User: The target is a DUF1311 domain-containing protein from Cyanophyceae, possibly just one domain of it.

Target sequence: MIGGSMKQQHIAWVTGLAIALGVSLVGHKTQTLQAQAPNVDCQAPRGTPEYNYCAQEHYAEVDTKLNRVYQDWKERLNPAAQTKLTDAALDWIDYRDAHCAFDVREAIGGTGYSAYLNDCLASLTEARTAELEYQTTLIP

Starting nanobody: QVQLQESGGGLVQAGGSLRLSCAASGSTLSGLRAGWYRQAPGKQREFVAISALQLIIYAGSVKGRFTISRDNAKNTVYLQMNSLEPEDTAVYYCNVKKDLRDYWGQGTQVTVSA

Co-folded model of the target and the binder:
Amino acid sequence: MIGGSMKQQHIAWVTGLAIALGVSLVGHKTQTLQAQAPNVDCQAPRGTPEYNYCAQEHYAEVDTKLNRVYQDWKERLNPAAQTKLTDAALDWIDYRDAHCAFDVREAIGGTGYSAYLNDCLASLTEARTAELEYQTTLIP
Amino acid sequence: QVQLQESGGGLVQAGGSLRLSCAASGSTLSGLRAGWYRQAPGKQREFVAISALQLIIYAGSVKGRFTISRDNAKNTVYLQMNSLEPEDTAVYYCNVKKDLRDYWGQGTQVTVSA
Repeated sequence: MIGGSMKQQHIAWVTGLAIALGVSLVGHKTQTLQAQAPNVDCQAPRGTPEYNYCAQEHYAEVDTKLNRVYQDWKERLNPAAQTKLTDAALDWIDYRDAHCAFDVREAIGGTGYSAYLNDCLASLTEARTAELEYQTTLIP
Repeated sequence: QVQLQESGGGLVQAGGSLRLSCAASGSTLSGLRAGWYRQAPGKQREFVAISALQLIIYAGSVKGRFTISRDNAKNTVYLQMNSLEPEDTAVYYCNVKKDLRDYWGQGTQVTVSA
């Protein structure tokens, strides 16, 4: 279960986001590459250290997308609705953290713990992003 | 065990700026949720800002004036506070969540005079 999910997550992560006309993503990627990022092929990670690295990269990427969607949605709302969205975001972060702590509890202390944790965080973050995107279609 | 030490508080006139720092030890902050809360005398502790990583959430009362940021190389999280108002007077606490546990610093006093 977890291994298969990690492989699919890594593939989708790499292919989906490079095309999105990311806001100044070229500039950020250039700086990151000049910081000598590890030579890891996330299409074919080797061993636990590379799986852990790739899961972290994937979570960071989907978390960045959620922040963009959240900020864009919030900008369209009046102040009262912004307060409600903020409250929902706070409750969602607590839920995500608690769920993932439960979900990966058996991996605590293992060398693959980071990959399992970041996989869980990424999965919930993608789901939340989809929820917010759907709600923007209900209110132009 | 995560240990947090806040610094950067003090007395400032309304309209001024302060930068709070929260240095962590005992664990890397990389990948962890971090945030700032504050407690004014006689009031309950209230949310100010949270960084889940790149997802950042601010309380409405500080939006546009406060900025949370991180420096992973220094294992430190910051709160830049601009356009301070007397209502911002409080003890500010750094928070990090790891494995369902909340870790708190001892707090740093911010006092904004009219």

How does this binder sit?

Expert: The structures and binding outcomes here are all computed, not measured. Numbering is sequential along each chain, not by an antibody scheme.

The binder's CDR2 lies along a target helix, its backbone hydrogen-bonding to Tyr59, Asp63, Asn67 and Gln71. Binder Leu55 and Ile57 rest against target Tyr70 and nearby hydrophobic residues. In CDR1, Arg33 forms salt bridges with target Asp94 and Asp97, while CDR3 reaches target Asp97, Ala101 and Tyr113.

User: Would the D99F variant bind less well than this starting design?

Expert: Yes, it is predicted to bind less well. In CDR3, Asp99 hydrogen-bonds to target Tyr113, whereas phenylalanine can only lie against it. The pose shifts, and binder Leu55 and Ile57 lose hydrophobic contacts, which may account for the decline.

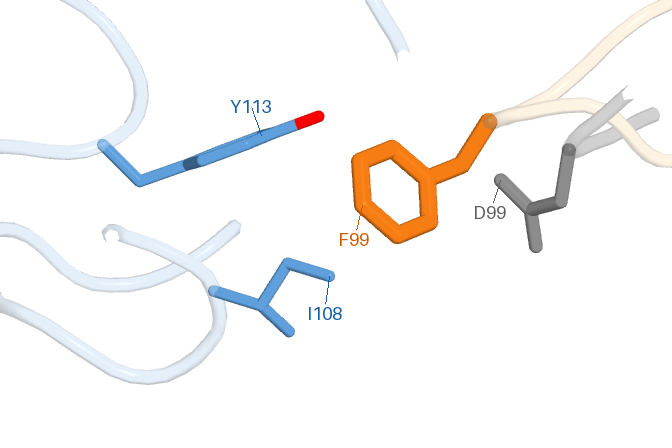
D99F near target Ile108 and Tyr113, with the old side chain gray, the new one orange and target residues blue. Each close-up shows one of several predicted models, with close polar atoms joined by dashes; a bond that most other predictions lack is treated as absent in the text.

User: I'm tempted to drop R33P from the panel. Would that mean missing a better binder?

Expert: Yes, keep it; predicted binding improves, making this the running best. Proline gives up arginine's salt bridges but still touches target Ile93, and binder Lys97 now pairs with target Asp94. That new pairing may offset the loss, while proline may stiffen CDR1.

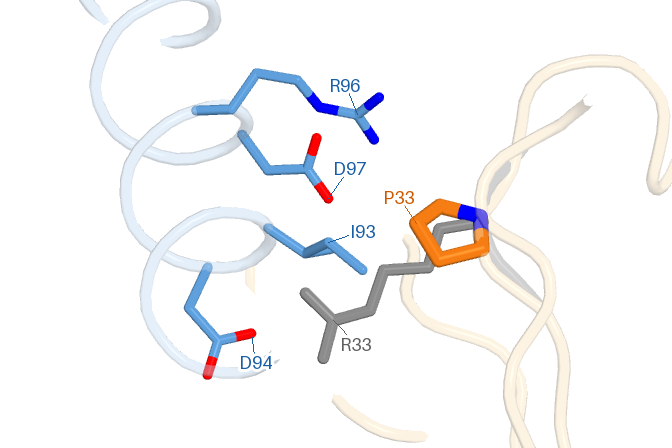
R33P beside target Ile93, Asp94, Arg96 and Asp97.

User: Which direction does binding move with P33T?

Expert: Downward, in the prediction. Threonine trades proline's contact with target Ile93 for a hydrogen bond to target Arg96. The pose shifts: CDR2 gains contacts, but binder Leu55 leaves target Trp92 and binder Leu100 leaves target Ala98. Here the losses seem to outweigh the gains, so Pro33 stays.

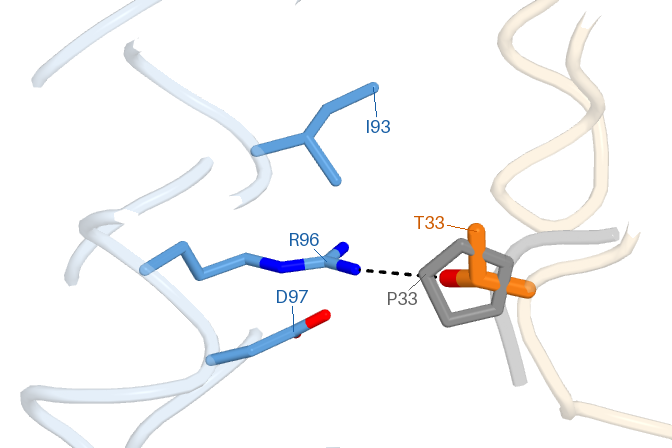
P33T beside target Ile93, Arg96 and Asp97.

User: Would a variant with L53F, Y58L and K97H bind less well than the running best?

Expert: Yes, far less well by prediction, with no reliable placement on the target. Beforehand, binder Leu53 touches target Tyr59 and Ala60, binder Tyr58's backbone bonds to target Lys74, and binder Lys97 pairs with target Asp94. Mostly uncharged histidine would weaken that pairing, but no single substitution can be blamed.

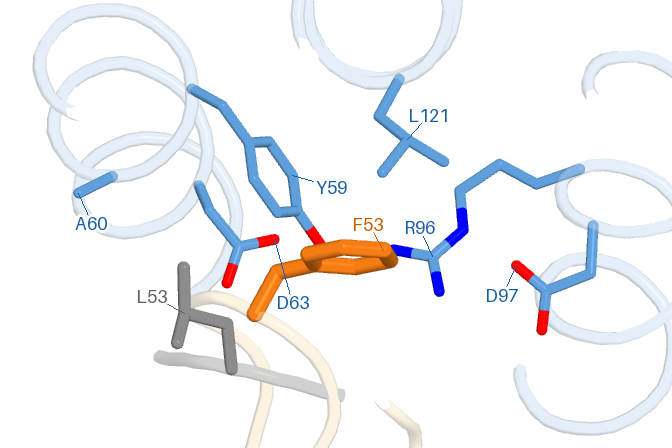
L53F overlaid on the earlier pose, near target Tyr59, Ala60 and Asp63.

User: If I drop L55F, do I miss a better binder?

Expert: No, drop it; predicted binding falls sharply. Binder Leu55 nestles among target Leu66, Asn67, Tyr70 and Trp92, its backbone bonded to target Asp63. Phenylalanine keeps all this and adds target Ile93, but the pose shifts and binder Ile57 loses target Tyr70. The ring is probably too bulky for the pocket.

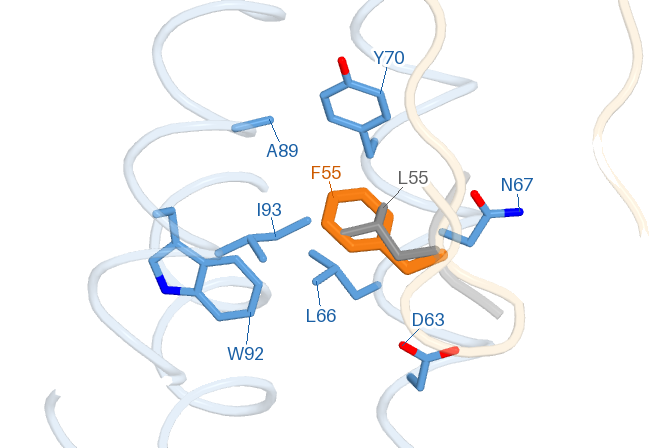
L55F among target Leu66, Asn67, Tyr70, Trp92 and Ile93.

User: Which way does binding move with A52S, K97L and L100V together?

Expert: Steeply downward in the model, which finds no dependable pose. Binder Ala52 only grazes target Ile93 and Arg96. Leucine cannot keep binder Lys97's salt bridge, and valine shortens binder Leu100, which lies against target Asp97, Ala98 and Ala101. Any of the three could contribute.

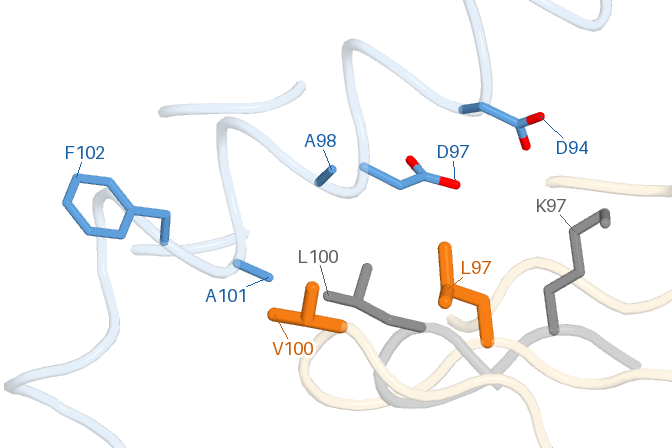
L100V and K97L near target Asp94, Asp97, Ala98 and Ala101.

User: Would L55N bind less well than the running best?

Expert: Yes, it is predicted to be far worse, and its placement is uncertain. Asparagine is close to leucine in size but polar, so it probably suits the pocket lined by target Leu66, Tyr70 and Trp92 poorly.

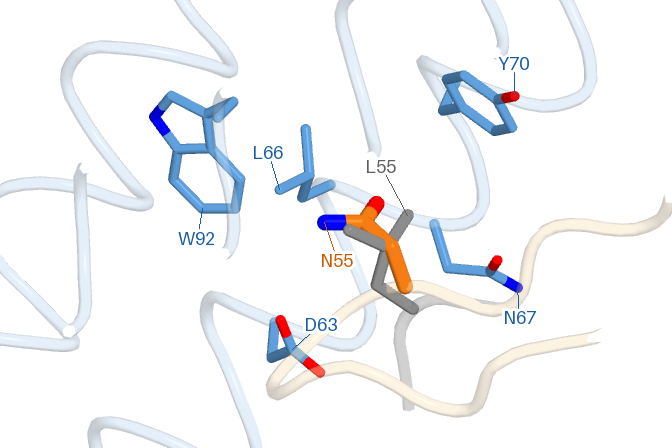
L55N overlaid on the earlier pose, near target Leu66, Tyr70 and Trp92.

User: Would leaving out A52H cost me a better binder?

Expert: No, computed binding drops a long way, and no convincing complex emerges. Binder Ala52 sits at the start of the CDR2 contact stretch, just brushing target Ile93 and Arg96. There may be no room for a ring.

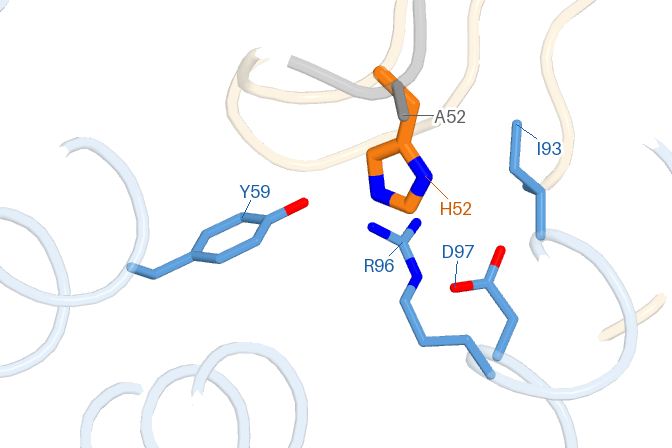
A52H overlaid on the earlier pose, near target Tyr59, Ile93 and Arg96.

User: Where does binding go with L55A?

Expert: Far downward, as predicted, without a trustworthy pose. Alanine would leave the space beside target Leu66, Tyr70 and Trp92 largely empty. Taken with phenylalanine and asparagine, this suggests the pocket selects for both size and hydrophobicity.

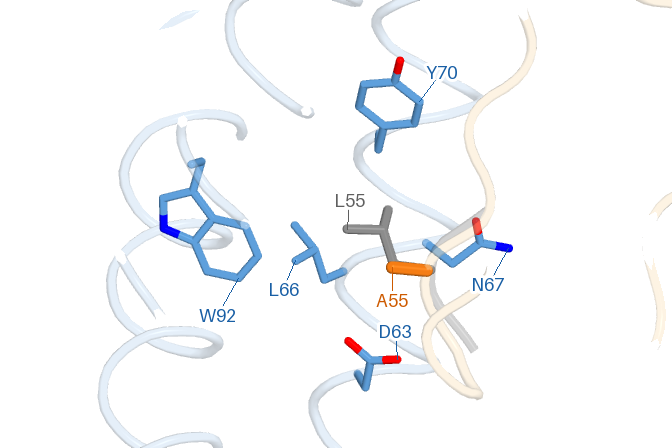
L55A overlaid on the earlier pose, near target Leu66, Tyr70 and Trp92.

User: Would P33L bind less well than the running best?

Expert: Yes, much less well in the prediction, which cannot place it reliably. Leucine could in principle touch target Ile93 as proline does, so the contacts don't explain this. Size alone doesn't either, since the longer arginine fits.

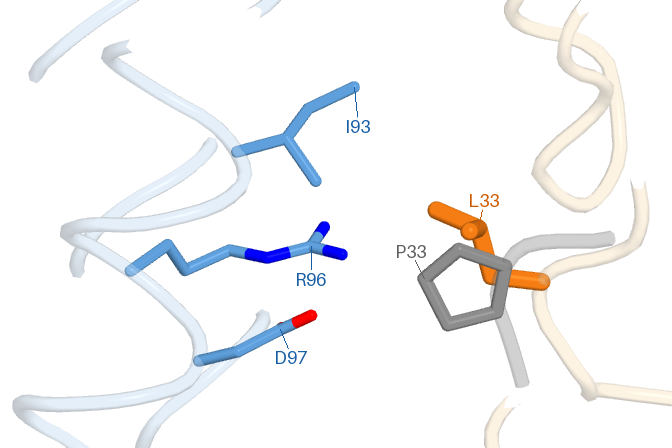
P33L beside target Ile93, Arg96 and Asp97.

User: I'm tempted to drop I56H. Would I miss a better binder?

Expert: No, it is expected to bind about the same, so the R33P design remains the running best. Although the pose shifts, histidine keeps isoleucine's hydrogen bonds to target Asn67 and Gln71. These come from the binder's backbone, which probably explains the tolerance.

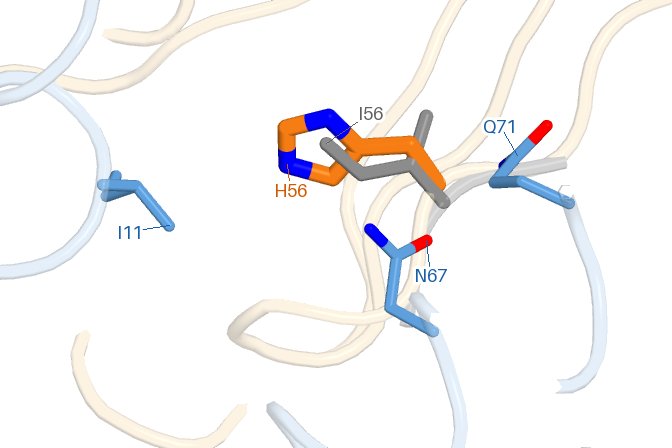
I56H near target Asn67 and Gln71, with the old binder overlaid on the new pose.

User: Which direction does binding move with L53I, I56P and Y58R?

Expert: Sharply downward by prediction, with no settled pose. All three lie in the binder stretch that meets target Tyr59, Ala60, Asn67, Gln71 and Lys74. Proline lacks a backbone NH and could disrupt position 56's hydrogen bonds, but this variant doesn't isolate it.

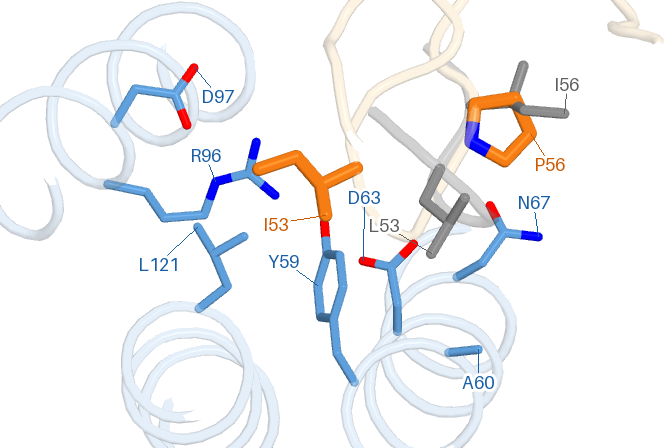
L53I and I56P overlaid on the earlier pose, near target Tyr59, Ala60 and Asn67.

User: Would combining L53W, I57P and Y58F give weaker binding than the running best?

Expert: Yes, far weaker in the model, and the complex is poorly defined. Tryptophan adds bulk near target Tyr59, proline replaces the isoleucine touching target Tyr70, Ala89 and Leu90, and binder Tyr58 loses its hydroxyl. Crowding or backbone distortion is plausible, but the effects can't be separated.

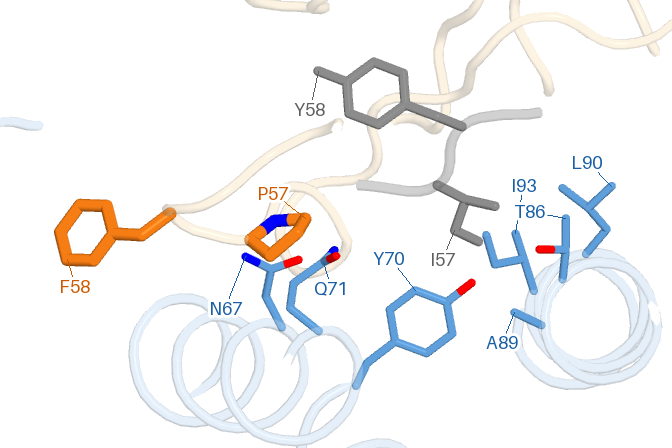
I57P and Y58F overlaid on the earlier pose, near target Tyr70, Ala89 and Leu90.

User: Suppose I drop the variant with L55I, I56M and K97L. Do I miss a better binder?

Expert: No, predicted binding declines steeply, and no credible pose remains. Isoleucine branches closer to the backbone than leucine and may fit poorly beside target Tyr70. Methionine could keep position 56's backbone bonds, but K97L removes the salt bridge to target Asp94. The cause stays unresolved.

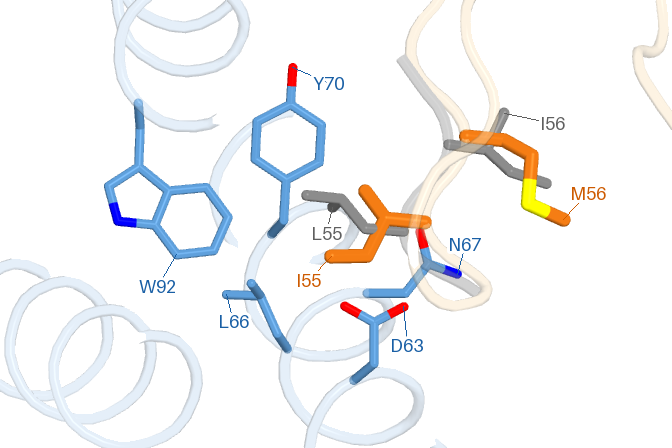
L55I and I56M overlaid on the earlier pose, near target Leu66, Asn67 and Tyr70.

User: Which way does binding move with L53I alone?

Expert: Upward in the prediction, so it joins Pro33 in the running best. As the pose shifts, position 53 exchanges contacts with target Tyr59 and Ala60 for a backbone hydrogen bond to target Asp63. Binder Ala52 gains one to target Arg96, while binder Pro33 eases away from target Ile93. Isoleucine may seat the CDR2 backbone better, and its earlier poor showing probably involves I56P or Y58R.

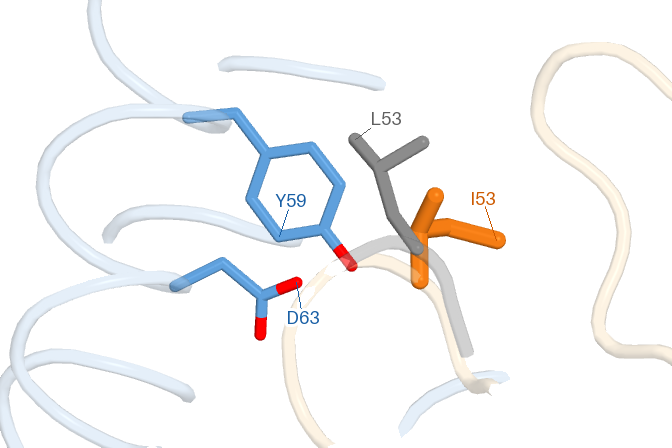
L53I near target Tyr59 and Asp63, with the old binder overlaid on the new pose.

User: With Ile53 in place, would P33T bind less well than the running best?

Expert: No, about as well by prediction, so Pro33 stays. Proline now only skims the target, whereas threonine hydrogen-bonds to target Arg96. In the shifted pose, binder Ile50 reaches target Ile93 and binder Ile53 meets target Tyr59 and Ala60, but binder Phe47 and Ala52 lose contacts. The trade seems even, unlike with Leu53.

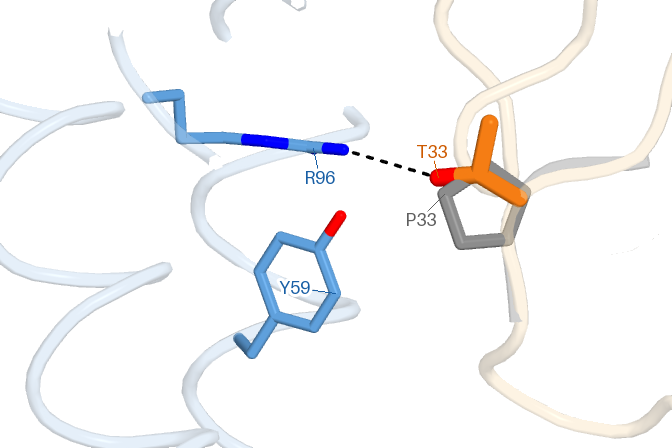
P33T near target Tyr59 and Arg96, with the old binder overlaid on the new pose.

User: Would dropping the combination of P33T, I56L and K98V mean missing a better binder?

Expert: Yes, keep it; it is predicted to bind better and becomes the running best. Binder Thr33 again bonds to target Arg96, binder Leu56 retains the backbone bonds to target Asn67 and Gln71, and position 98 makes no steady contact before or after. The pose shifts with much the same trade as for P33T alone, and binder Ser30 gains a backbone hydrogen bond to target Gln56. Since P33T alone is neutral, I56L, K98V or the combination probably supplies the gain.

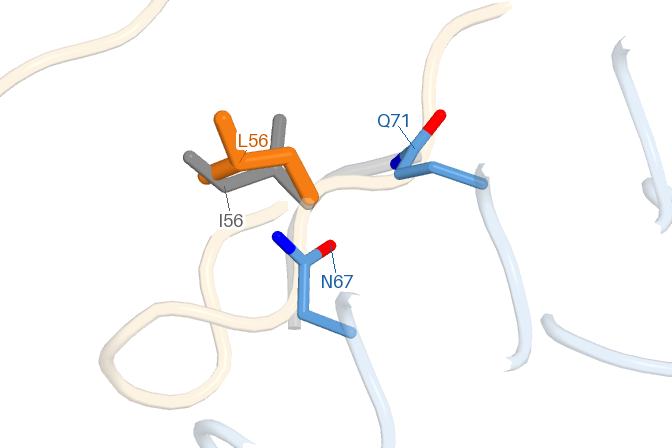
I56L beside target Asn67 and Gln71.

User: Which design is best overall?

Expert: That one, carrying R33T, L53I, I56L and K98V relative to the start. Its modelled interface is confident, and its predicted binding is far better than the starting design's.

Final sequence: QVQLQESGGGLVQAGGSLRLSCAASGSTLSGLTAGWYRQAPGKQREFVAISAIQLLIYAGSVKGRFTISRDNAKNTVYLQMNSLEPEDTAVYYCNVKVDLRDYWGQGTQVTVSA

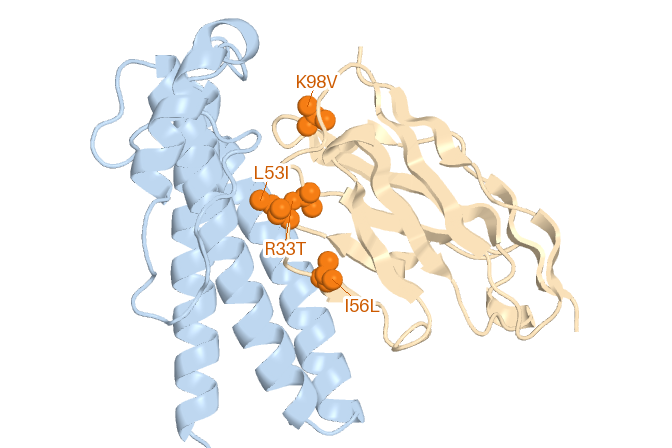
The final complex, with the target pale blue, the binder pale orange and side chains that differ from the start as orange spheres.

User: What does this target want from a binder?

Expert: The predictions favor a CDR2 whose backbone, from position 53 to 56, hydrogen-bonds to target Asp63, Asn67 and Gln71. They prefer isoleucine to leucine at binder position 53, and leucine at 55 beside target Leu66 and Tyr70, where larger, smaller and polar replacements all fare badly. Position 56 is more permissive, accepting isoleucine, histidine or leucine. Binder Ile57 and Phe47 cover the hydrophobic patch around target Leu90.

Around that core, binder position 33 suits proline or, depending on the other residues, threonine bonded to target Arg96. The best designs keep a positive Lys97 facing target Asp94 or Asp97, Asp99 beside target Tyr113, and Leu100 against target Ala101.

The predictions argue against binder Leu33, His52 and Phe99. Prolines within CDR2, aromatics at 53 and loss of binder Lys97 also look risky, though these appear only alongside other substitutions.